Biochemist: The target is a bacterial murein hydrolase activator of the EnvC family: GIDLTAFAGMTVHAAAPGRVLFAGTEPGRFGQLIVIDHGGGWATAYAYLGKVSVREGQQVARGADIARIGSSGEATRPTLHFELRKDNVP

The starting antibody Fv is: VH: QVQLQQPGAELVKPGASVKLSCKASGYTYNILNPNWVKQRPGQGLEWIGNILAFFNYAHYNEKFKNKATLTVDTSSSTAYMQLSSLTSDDSAVYYCANGVSGPFYWGQGTLVTVSA VL: DIVMTQAAPSVPVTPGESVSISCRSSKSLLDSNGNNQLYWFLQRPGQSPQLLIYRASNRFSGVPDRFSGSGSGTAFTLRISRVEAEDVGVYYCLQSLEVPLTFGAGTKLELK

This is the structural model for those sequences.
């Protein structure tokens, strides 16, 4: 995964179209978390988020506003943790 | 339909290890968040830990950090918990519980009996 | 760790009565999205736990509407209207705001 330093409140956008598999509070390391299934075995995850703007099951377009940058979970400053997976391979 | 299948019982000797399985069917496993829960006879529920399959990342209750190891095999949609260095205190029913947003669906549990 | 307290270890009830079961947390369970990360489960004798209520007030699929959850922050209530014999068992609350996830000690619903 990749940690990107940012400003709190900046908009987080979906990397590709897909269906939201998880949106909410991860009680451990990742804090506010979104996971999107893009099909074909591809998925993305967005962690350490602030305000989450999507819900589980929601369809999103590429570039859709899905959250704000925050510092939830184990982040100590405004940060986006981003992961891209194909068939559970980073 | 979503189902979590666990073996009904395991009889093991003190000092040994056991690897408990939890097989999911009815949806894609790699989007799952299996949790493991211990219940001693006549007692309450105690969270052991979970594994976030997407991240291959496990969280452990500190009490179980040196007792339990959580893994997942996405190809078989099966979560595993290995319990090591077994003692009589480890005799309990062990549940797996899974769901996108939390422990929504529960297996029937595996009764682990540690006996000489 | 967040401590979950179910003050009543048991609650006697007559079928047809309504009952409330309480759960308190040592810390607010309200997350930054405005959701209370609080779950209610029923464990009937000899069975695994089953989910009744998620995020404090949402009834899980297949759960009869006589079960309802309420509360926010540190105080939560499960209400069972018109109790039936099949409702006997132990009711647990669970917080999922922070690891380690923690259960209350349980409240046993018993027929009088």
């Amino acid at each position: 995964g990749i940690d990107l330093t940012a400003f709190a409140g900046m908009t987080v956008h979906a990397a590709a179209p897909g269906r939201v598999l998880f949106a909410g509070t991860e009680p451990g390391r990742f804090g506010q978390l979104i996971v999107i299934d893009h099909g074909g075995g591809w998925a993305t995850a967005y962690a350490y988020l602030g305000k989450v703007s999507v819900r589980e099951g929601q369809q999103v377009a590429r570039g859709a506003d899905i959250a704000r940058i925050g510092s939830s979970g184990e982040a100590t400053r405004p940060t986006l943790h981003f992961e891209l997976r194909k068939d559970n391979v980073p | 339909q979503v189902q979590l299948q666990q073996p009904g019982a395991e009889l093991v000797k003190p000092g040994a290890s056991v690897k408990l399985s939890c097989k999911a069917s009815g949806y894609t496993y790699n989007i799952l968040n299996p949790n493991w829960v211990k219940q001693r006879p006549g007692q309450g529920l105690e969270w052991i830990g979970n594994i976030l399959a997407f991240f291959n990342y496990a969280h452990y209750n500190e009490k179980f950090k040196n007792k339990a190891t959580l893994t997942v095999d996405t190809s078989s949609s099966t979560a595993y918990m290995q319990l090591s260095s077994l003692t009589s205190d480890d005799s309990a029913v062990y549940y797996c519980a899974n769901g996108v947003s939390g422990p929504f669906y529960w297996g029937q549990g595996t009764l682990v009996t540690v006996s000489a | 760790d967040i401590v979950m307290t179910q003050a009543a270890p048991s609650v006697p009830v007559t079928p047809g009565e309504s009952v409330s079961i309480s759960c308190r947390s040592s810390k607010s369970l309200l997350d930054s999205n405005g959701n209370n990360q609080l779950y209610w489960f029923l464990q009937r004798p000899g069975q695994s736990p089953q989910l009744l209520i998620y995020r404090a007030s949402n009834r899980f699929s297949g759960v009869p509407d006589r079960f309802s959850g309420s509360g926010s922050g540190t105080a939560f209530t499960l209400r069972i209207s018109r109790v039936e014999a099949e409702d006997v068992g132990v009711y647990y609350c669970l917080q999922s705001l922070e690891v380690p996830l923690t259960f209350g000690a349980g409240t046993k619903l018993e027929l009088k």

All structures and binding changes here are computed predictions, not laboratory measurements.

Numbering each chain sequentially, with target residues unprefixed, take H:phenylalanine 54 to tyrosine, H:tyrosine 57 to arginine, H:serine 101 to asparagine and L:valine 99 to isoleucine. Does this design bind more poorly, as my colleague thinks?

Structural biologist: Yes, predicted binding is far weaker. In the starting design, our template, H:Phe54 rests against Ala43, Thr44, Ala45 and Arg85, and H:Tyr57 against Arg29 and Phe30. The variant cannot be placed reliably, so no single mutation takes the blame.

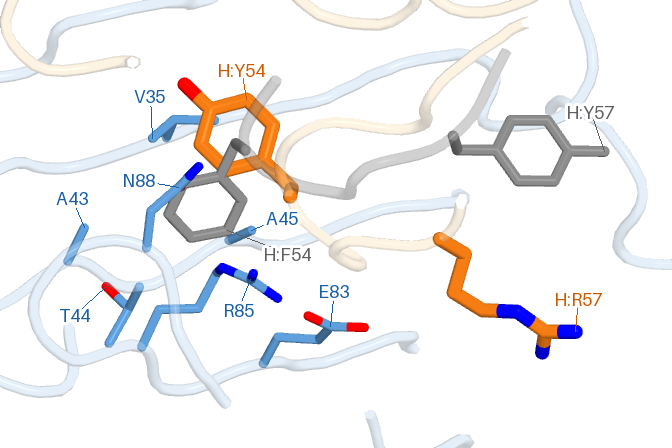
H:phenylalanine 54 to tyrosine and H:tyrosine 57 to arginine, with old side chains gray, new ones orange, and target residues including Ala45 and Arg85 blue. These views use one predicted model apiece and draw its polar contacts as dashes; the description keeps to bonds found in a majority of the models.

Biochemist: Would H:leucine 52 to aspartate with H:serine 101 to glycine raise or lower binding?

Structural biologist: Lower it, the prediction says. H:Leu52 touches Glu26 and Phe30, whereas aspartate brings a negative charge beside Glu26, probably repelling it. Glycine gives up serine's hydrogen bond to Glu56, and L:Val99 loses its backbone bond to Pro27.

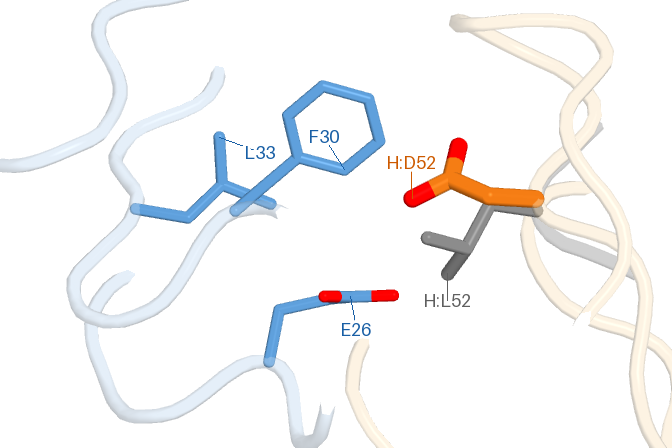
H:leucine 52 to aspartate, beside Glu26 and Phe30.

Biochemist: How would you describe the impact of H:alanine 53 to isoleucine, H:phenylalanine 55 to leucine, H:valine 100 to proline and L:leucine 97 to arginine?

Structural biologist: Negligible, as modelled, so the template stays. H:Leu55 loses Ala45 but still meets Phe30, Leu33 and Glu83, suggesting a smaller hydrophobic group can serve. The other new residues only graze the target.

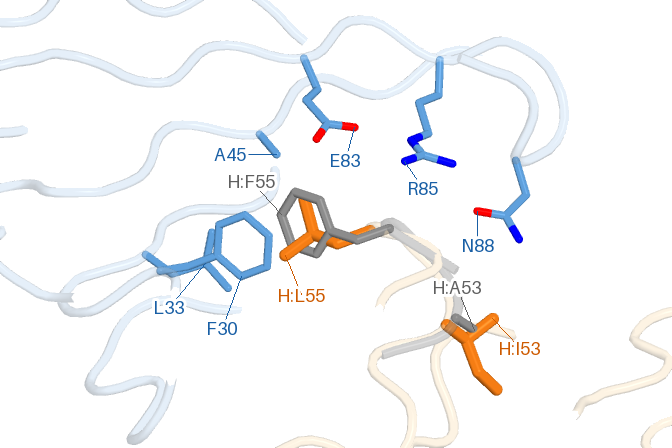
H:phenylalanine 55 to leucine and H:alanine 53 to isoleucine, with Phe30, Leu33 and Asn88.

Biochemist: My colleague expects weaker binding from H:phenylalanine 54 to aspartate with L:valine 99 to leucine. Do you agree?

Structural biologist: Yes, the predicted drop is large, with no dependable binding geometry. Replacing the ring against Ala43 and Ala45 with a charge is plausibly costly, though the change beside Pro27 and Gly28 may contribute.

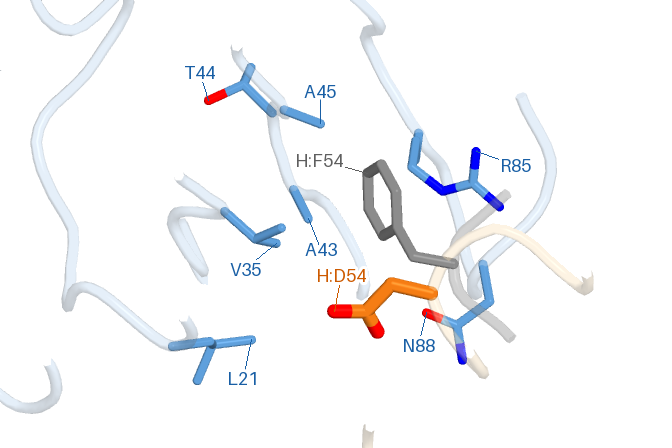
H:phenylalanine 54 to aspartate, with Ala43, Ala45 and Arg85.

Biochemist: Should binding rise or fall with H:valine 100 to isoleucine, H:serine 101 to threonine, L:leucine 97 to tyrosine and L:leucine 101 to isoleucine?

Structural biologist: Neither; it is expected to stay similar, and we keep the template. Both heavy-chain positions still contact Phe22, and L:Ile101 still meets Pro27, as befits conservative substitutions. Threonine touches Glu56 without serine's hydrogen bond.

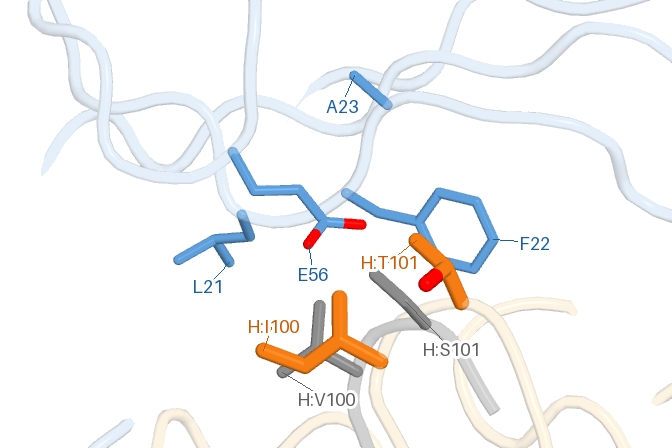
H:valine 100 to isoleucine and H:serine 101 to threonine, near Phe22 and Glu56.

Biochemist: What is the effect of H:isoleucine 31 to alanine, H:phenylalanine 55 to tryptophan, L:aspartate 31 to proline and L:serine 96 to arginine?

Structural biologist: Strongly negative in the prediction, which yields no trustworthy complex. Tryptophan may crowd the space by Phe30 and Leu33, and proline cannot reproduce aspartate's side-chain hydrogen bonding to Thr25, but either explanation is conjecture.

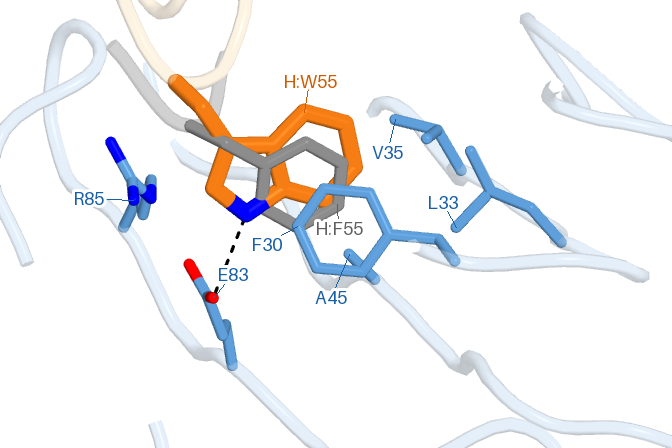
H:phenylalanine 55 to tryptophan, with Phe30, Leu33 and Glu83.

Biochemist: Is my colleague right that H:phenylalanine 54 to tryptophan, H:phenylalanine 55 to isoleucine, H:tyrosine 57 to serine and L:glutamine 37 to tyrosine weaken binding?

Structural biologist: Yes, computed binding falls sharply. H:Trp54 shifts from the Ala43 to Ala45 stretch onto Leu33 and Val35. H:Ser57 loses Phe30, and H:His59 loses its hydrogen bond to Arg29's backbone. New light-chain bonds, including a salt bridge to Glu56, apparently cannot compensate.

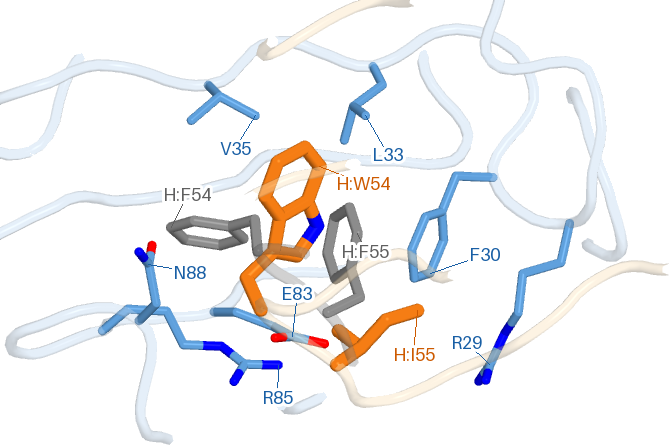
H:phenylalanine 54 to tryptophan and H:phenylalanine 55 to isoleucine, with Phe30, Leu33 and Arg85.

Biochemist: Which way would H:leucine 52 to asparagine with L:leucine 101 to phenylalanine move binding?

Structural biologist: Far down, by prediction, leaving the binder's placement uncertain. H:Leu52 lies against Glu26 and Phe30, and L:Leu101 against Pro27. Added polarity at the former or bulk at the latter could spoil the fit.

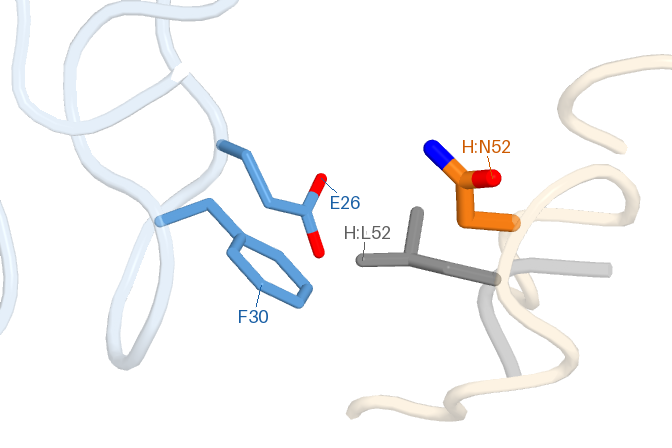
H:leucine 52 to asparagine, beside Glu26 and Phe30.

Biochemist: How do you judge H:isoleucine 31 to asparagine with L:glutamine 37 to threonine?

Structural biologist: The expected effect is negative. Neither residue at H:31 holds a steady contact. L:Gln37 reaches Thr25 and the shorter threonine does not, which may explain the loss.

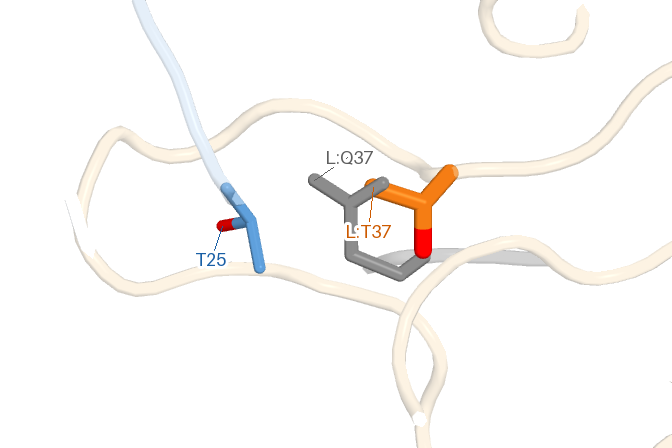
L:glutamine 37 to threonine, with Thr25.

Biochemist: My colleague suspects H:asparagine 30 to alanine with H:phenylalanine 54 to isoleucine binds more poorly. Your opinion?

Structural biologist: No, it is predicted to bind more strongly, and becomes the template. H:Ile54 stays hydrophobic, keeping Ala45 and the backbone hydrogen bond to Arg85 while releasing Ala43 and Thr44. Position H:30 has no lasting contact either way. A salt bridge appears between L:Arg55 and Glu56, but the mutated residues' own contacts don't explain the gain.

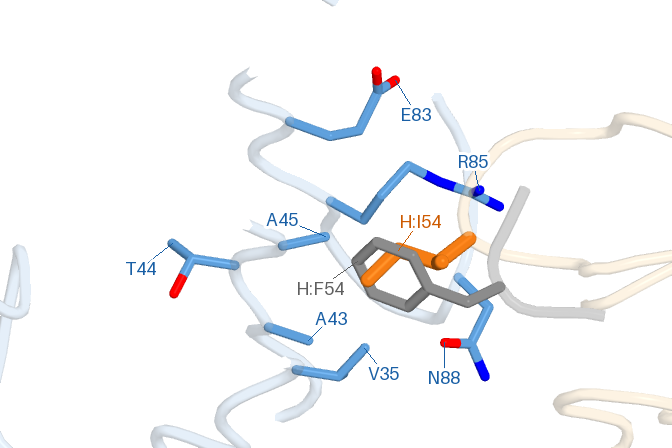
H:phenylalanine 54 to isoleucine, with Ala45 and Arg85.

Biochemist: Against this template, would H:tyrosine 29 to histidine, H:tyrosine 57 to asparagine, H:serine 101 to asparagine and L:asparagine 33 to serine raise or lower binding?

Structural biologist: Lower it greatly, as computed, with no credible arrangement to inspect. The original residues hydrogen-bond to Asp37, Glu56 and Gln32 and cover Arg29 and Phe30, so several anchors are at risk together.

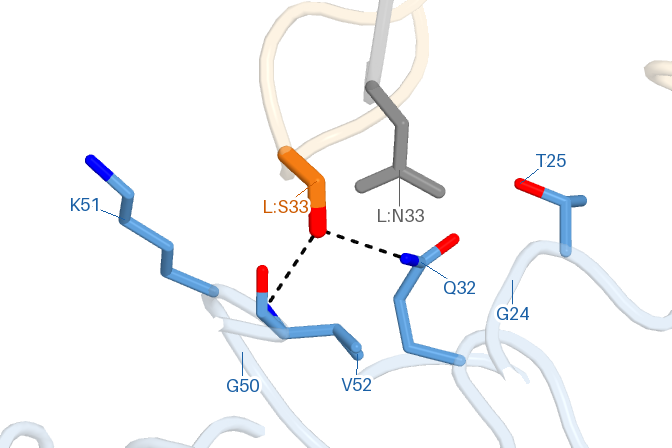
L:asparagine 33 to serine, near Gln32 and Val52.

Biochemist: What impact has H:alanine 30 to arginine with L:serine 96 to alanine?

Structural biologist: Little is predicted, so neither is adopted. Arginine forms a salt bridge with Asp87, perhaps offset by H:Tyr29 losing its bond to Asp37. Position L:96 just brushes Pro27 before and after.

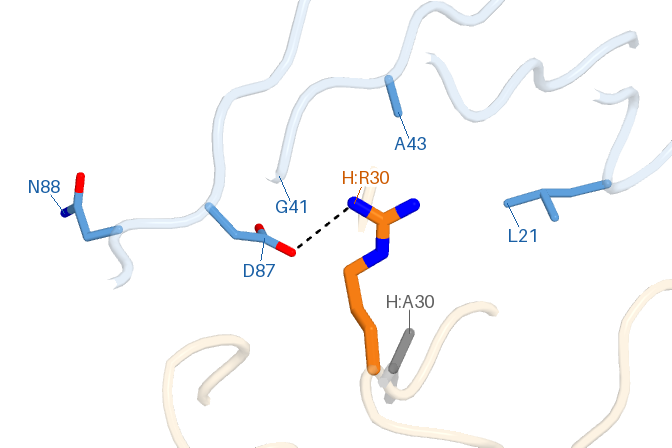
H:alanine 30 to arginine, with Asp87 and Asn88.

Biochemist: Does H:tyrosine 57 to leucine with H:serine 101 to valine weaken binding, as my colleague believes?

Structural biologist: Yes, modelled binding is much poorer. Leucine keeps Phe30 but loses Arg29, and H:His59's bond to the Arg29 backbone goes too. Valine retains Phe22 but has no hydroxyl for Glu56. Hydrophobic contact alone seems insufficient across this pair.

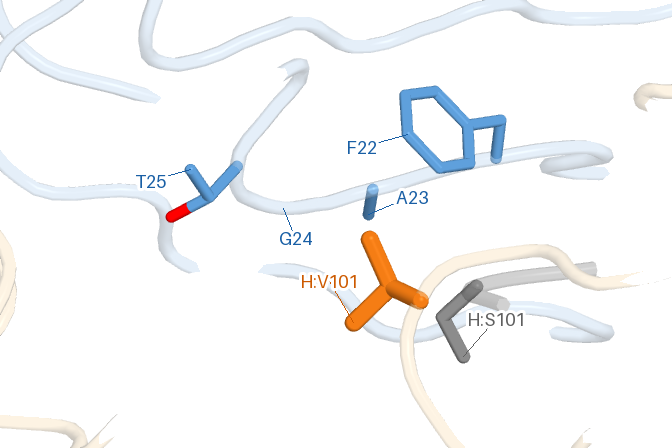
H:serine 101 to valine near Phe22 and Thr25, with the old binder overlaid on the new pose.

Biochemist: Would you expect a rise or fall from H:tyrosine 29 to leucine, H:tyrosine 57 to leucine, H:serine 101 to valine and L:aspartate 31 to tyrosine?

Structural biologist: A steep predicted fall, without a reliable complex. This repeats the previous pair, which may suffice, and also replaces the hydrogen-bond partners of Asp37 and Thr25.

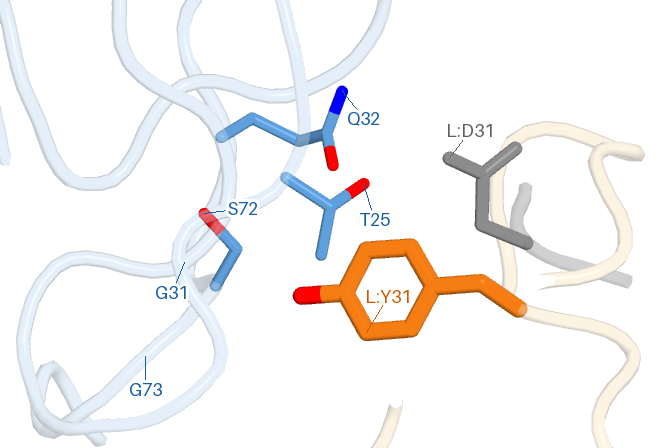
L:aspartate 31 to tyrosine, with Thr25 and Gln32.

Biochemist: How would you describe the effect of H:leucine 32 to valine, H:serine 101 to aspartate, L:aspartate 31 to glutamate and L:valine 99 to leucine?

Structural biologist: Very negative, according to the prediction. Aspartate might repel Glu56, which serine hydrogen-bonds, but the variant's position is too uncertain to confirm that or separate the mutations.

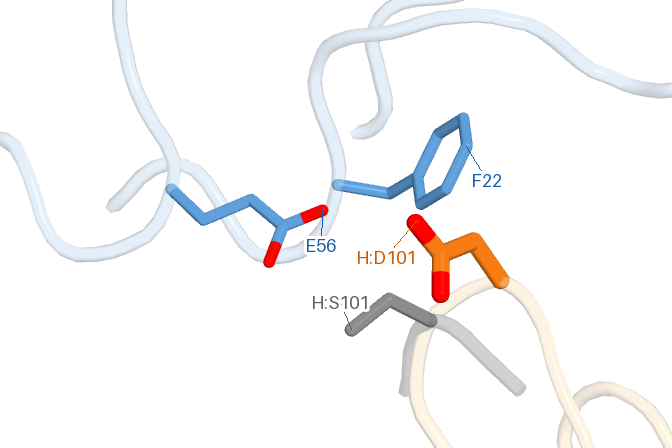
H:serine 101 to aspartate near Phe22 and Glu56, with the variant overlaid on the template's pose.

Biochemist: My colleague thinks H:isoleucine 54 to phenylalanine, H:valine 100 to isoleucine, H:phenylalanine 104 to lysine and L:serine 96 to alanine reduce binding. Is that so?

Structural biologist: No, predicted binding improves, making this the template. The restored H:Phe54 regains Ala43 and Thr44 and adds Glu83. H:Ile100 keeps Phe22 and trades Leu21 for Glu26. H:Lys104 comes just within reach of Glu56, possibly a favorable charge pairing, while L:Ala96 skims Thr25 and Pro27. H:Tyr29 leaves Asp37 for Arg85 and Asp87. No mutation can be credited alone.

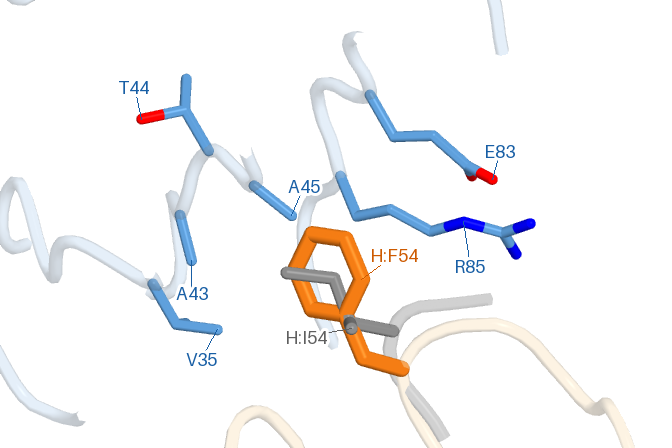
H:isoleucine 54 to phenylalanine, with Ala43, Thr44, Glu83 and Arg85.

Biochemist: Which design is best overall?

Structural biologist: That one, predicted to bind far better than the start. It carries H:Ala30, H:Ile100, H:Lys104 and L:Ala96: VH: QVQLQQPGAELVKPGASVKLSCKASGYTYAILNPNWVKQRPGQGLEWIGNILAFFNYAHYNEKFKNKATLTVDTSSSTAYMQLSSLTSDDSAVYYCANGISGPKYWGQGTLVTVSA VL: DIVMTQAAPSVPVTPGESVSISCRSSKSLLDSNGNNQLYWFLQRPGQSPQLLIYRASNRFSGVPDRFSGSGSGTAFTLRISRVEAEDVGVYYCLQALEVPLTFGAGTKLELK

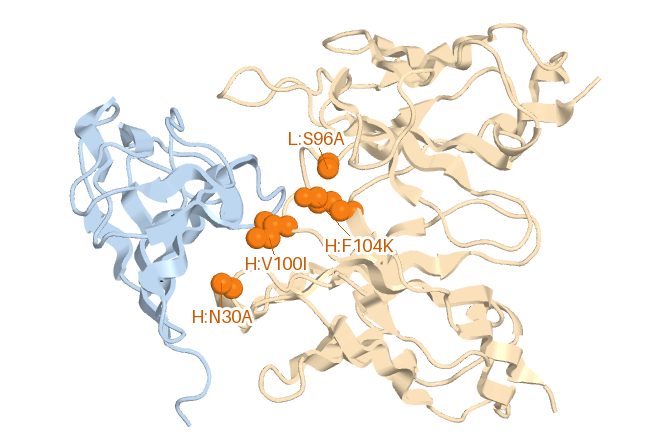
The final complex, target pale blue and binder pale orange, with side chains that differ from the start as orange spheres.

Biochemist: What does this target want from a binder?

Structural biologist: The predictions favor hydrophobic side chains against its strands: phenylalanine or isoleucine at H:54, with a backbone bond to Arg85, phenylalanine or leucine at H:55 by Leu33, and valine or isoleucine at H:100 on Phe22. Along the loop from Glu26 to Phe30, they favor keeping H:Leu52, H:Tyr57, H:His59 and L:Val99, with an aliphatic residue at L:101. Polar groups complete the interface: a small hydroxyl side chain at H:101, L:Asp31 and L:Gln37 at Thr25, and L:Asn33 at Gln32.

They disfavor acidic residues facing Glu26 or Glu56, tryptophan at H:54 or H:55, added polarity at H:54, and replacing H:Tyr57. Because the mutations come in groups, each preference remains an inference.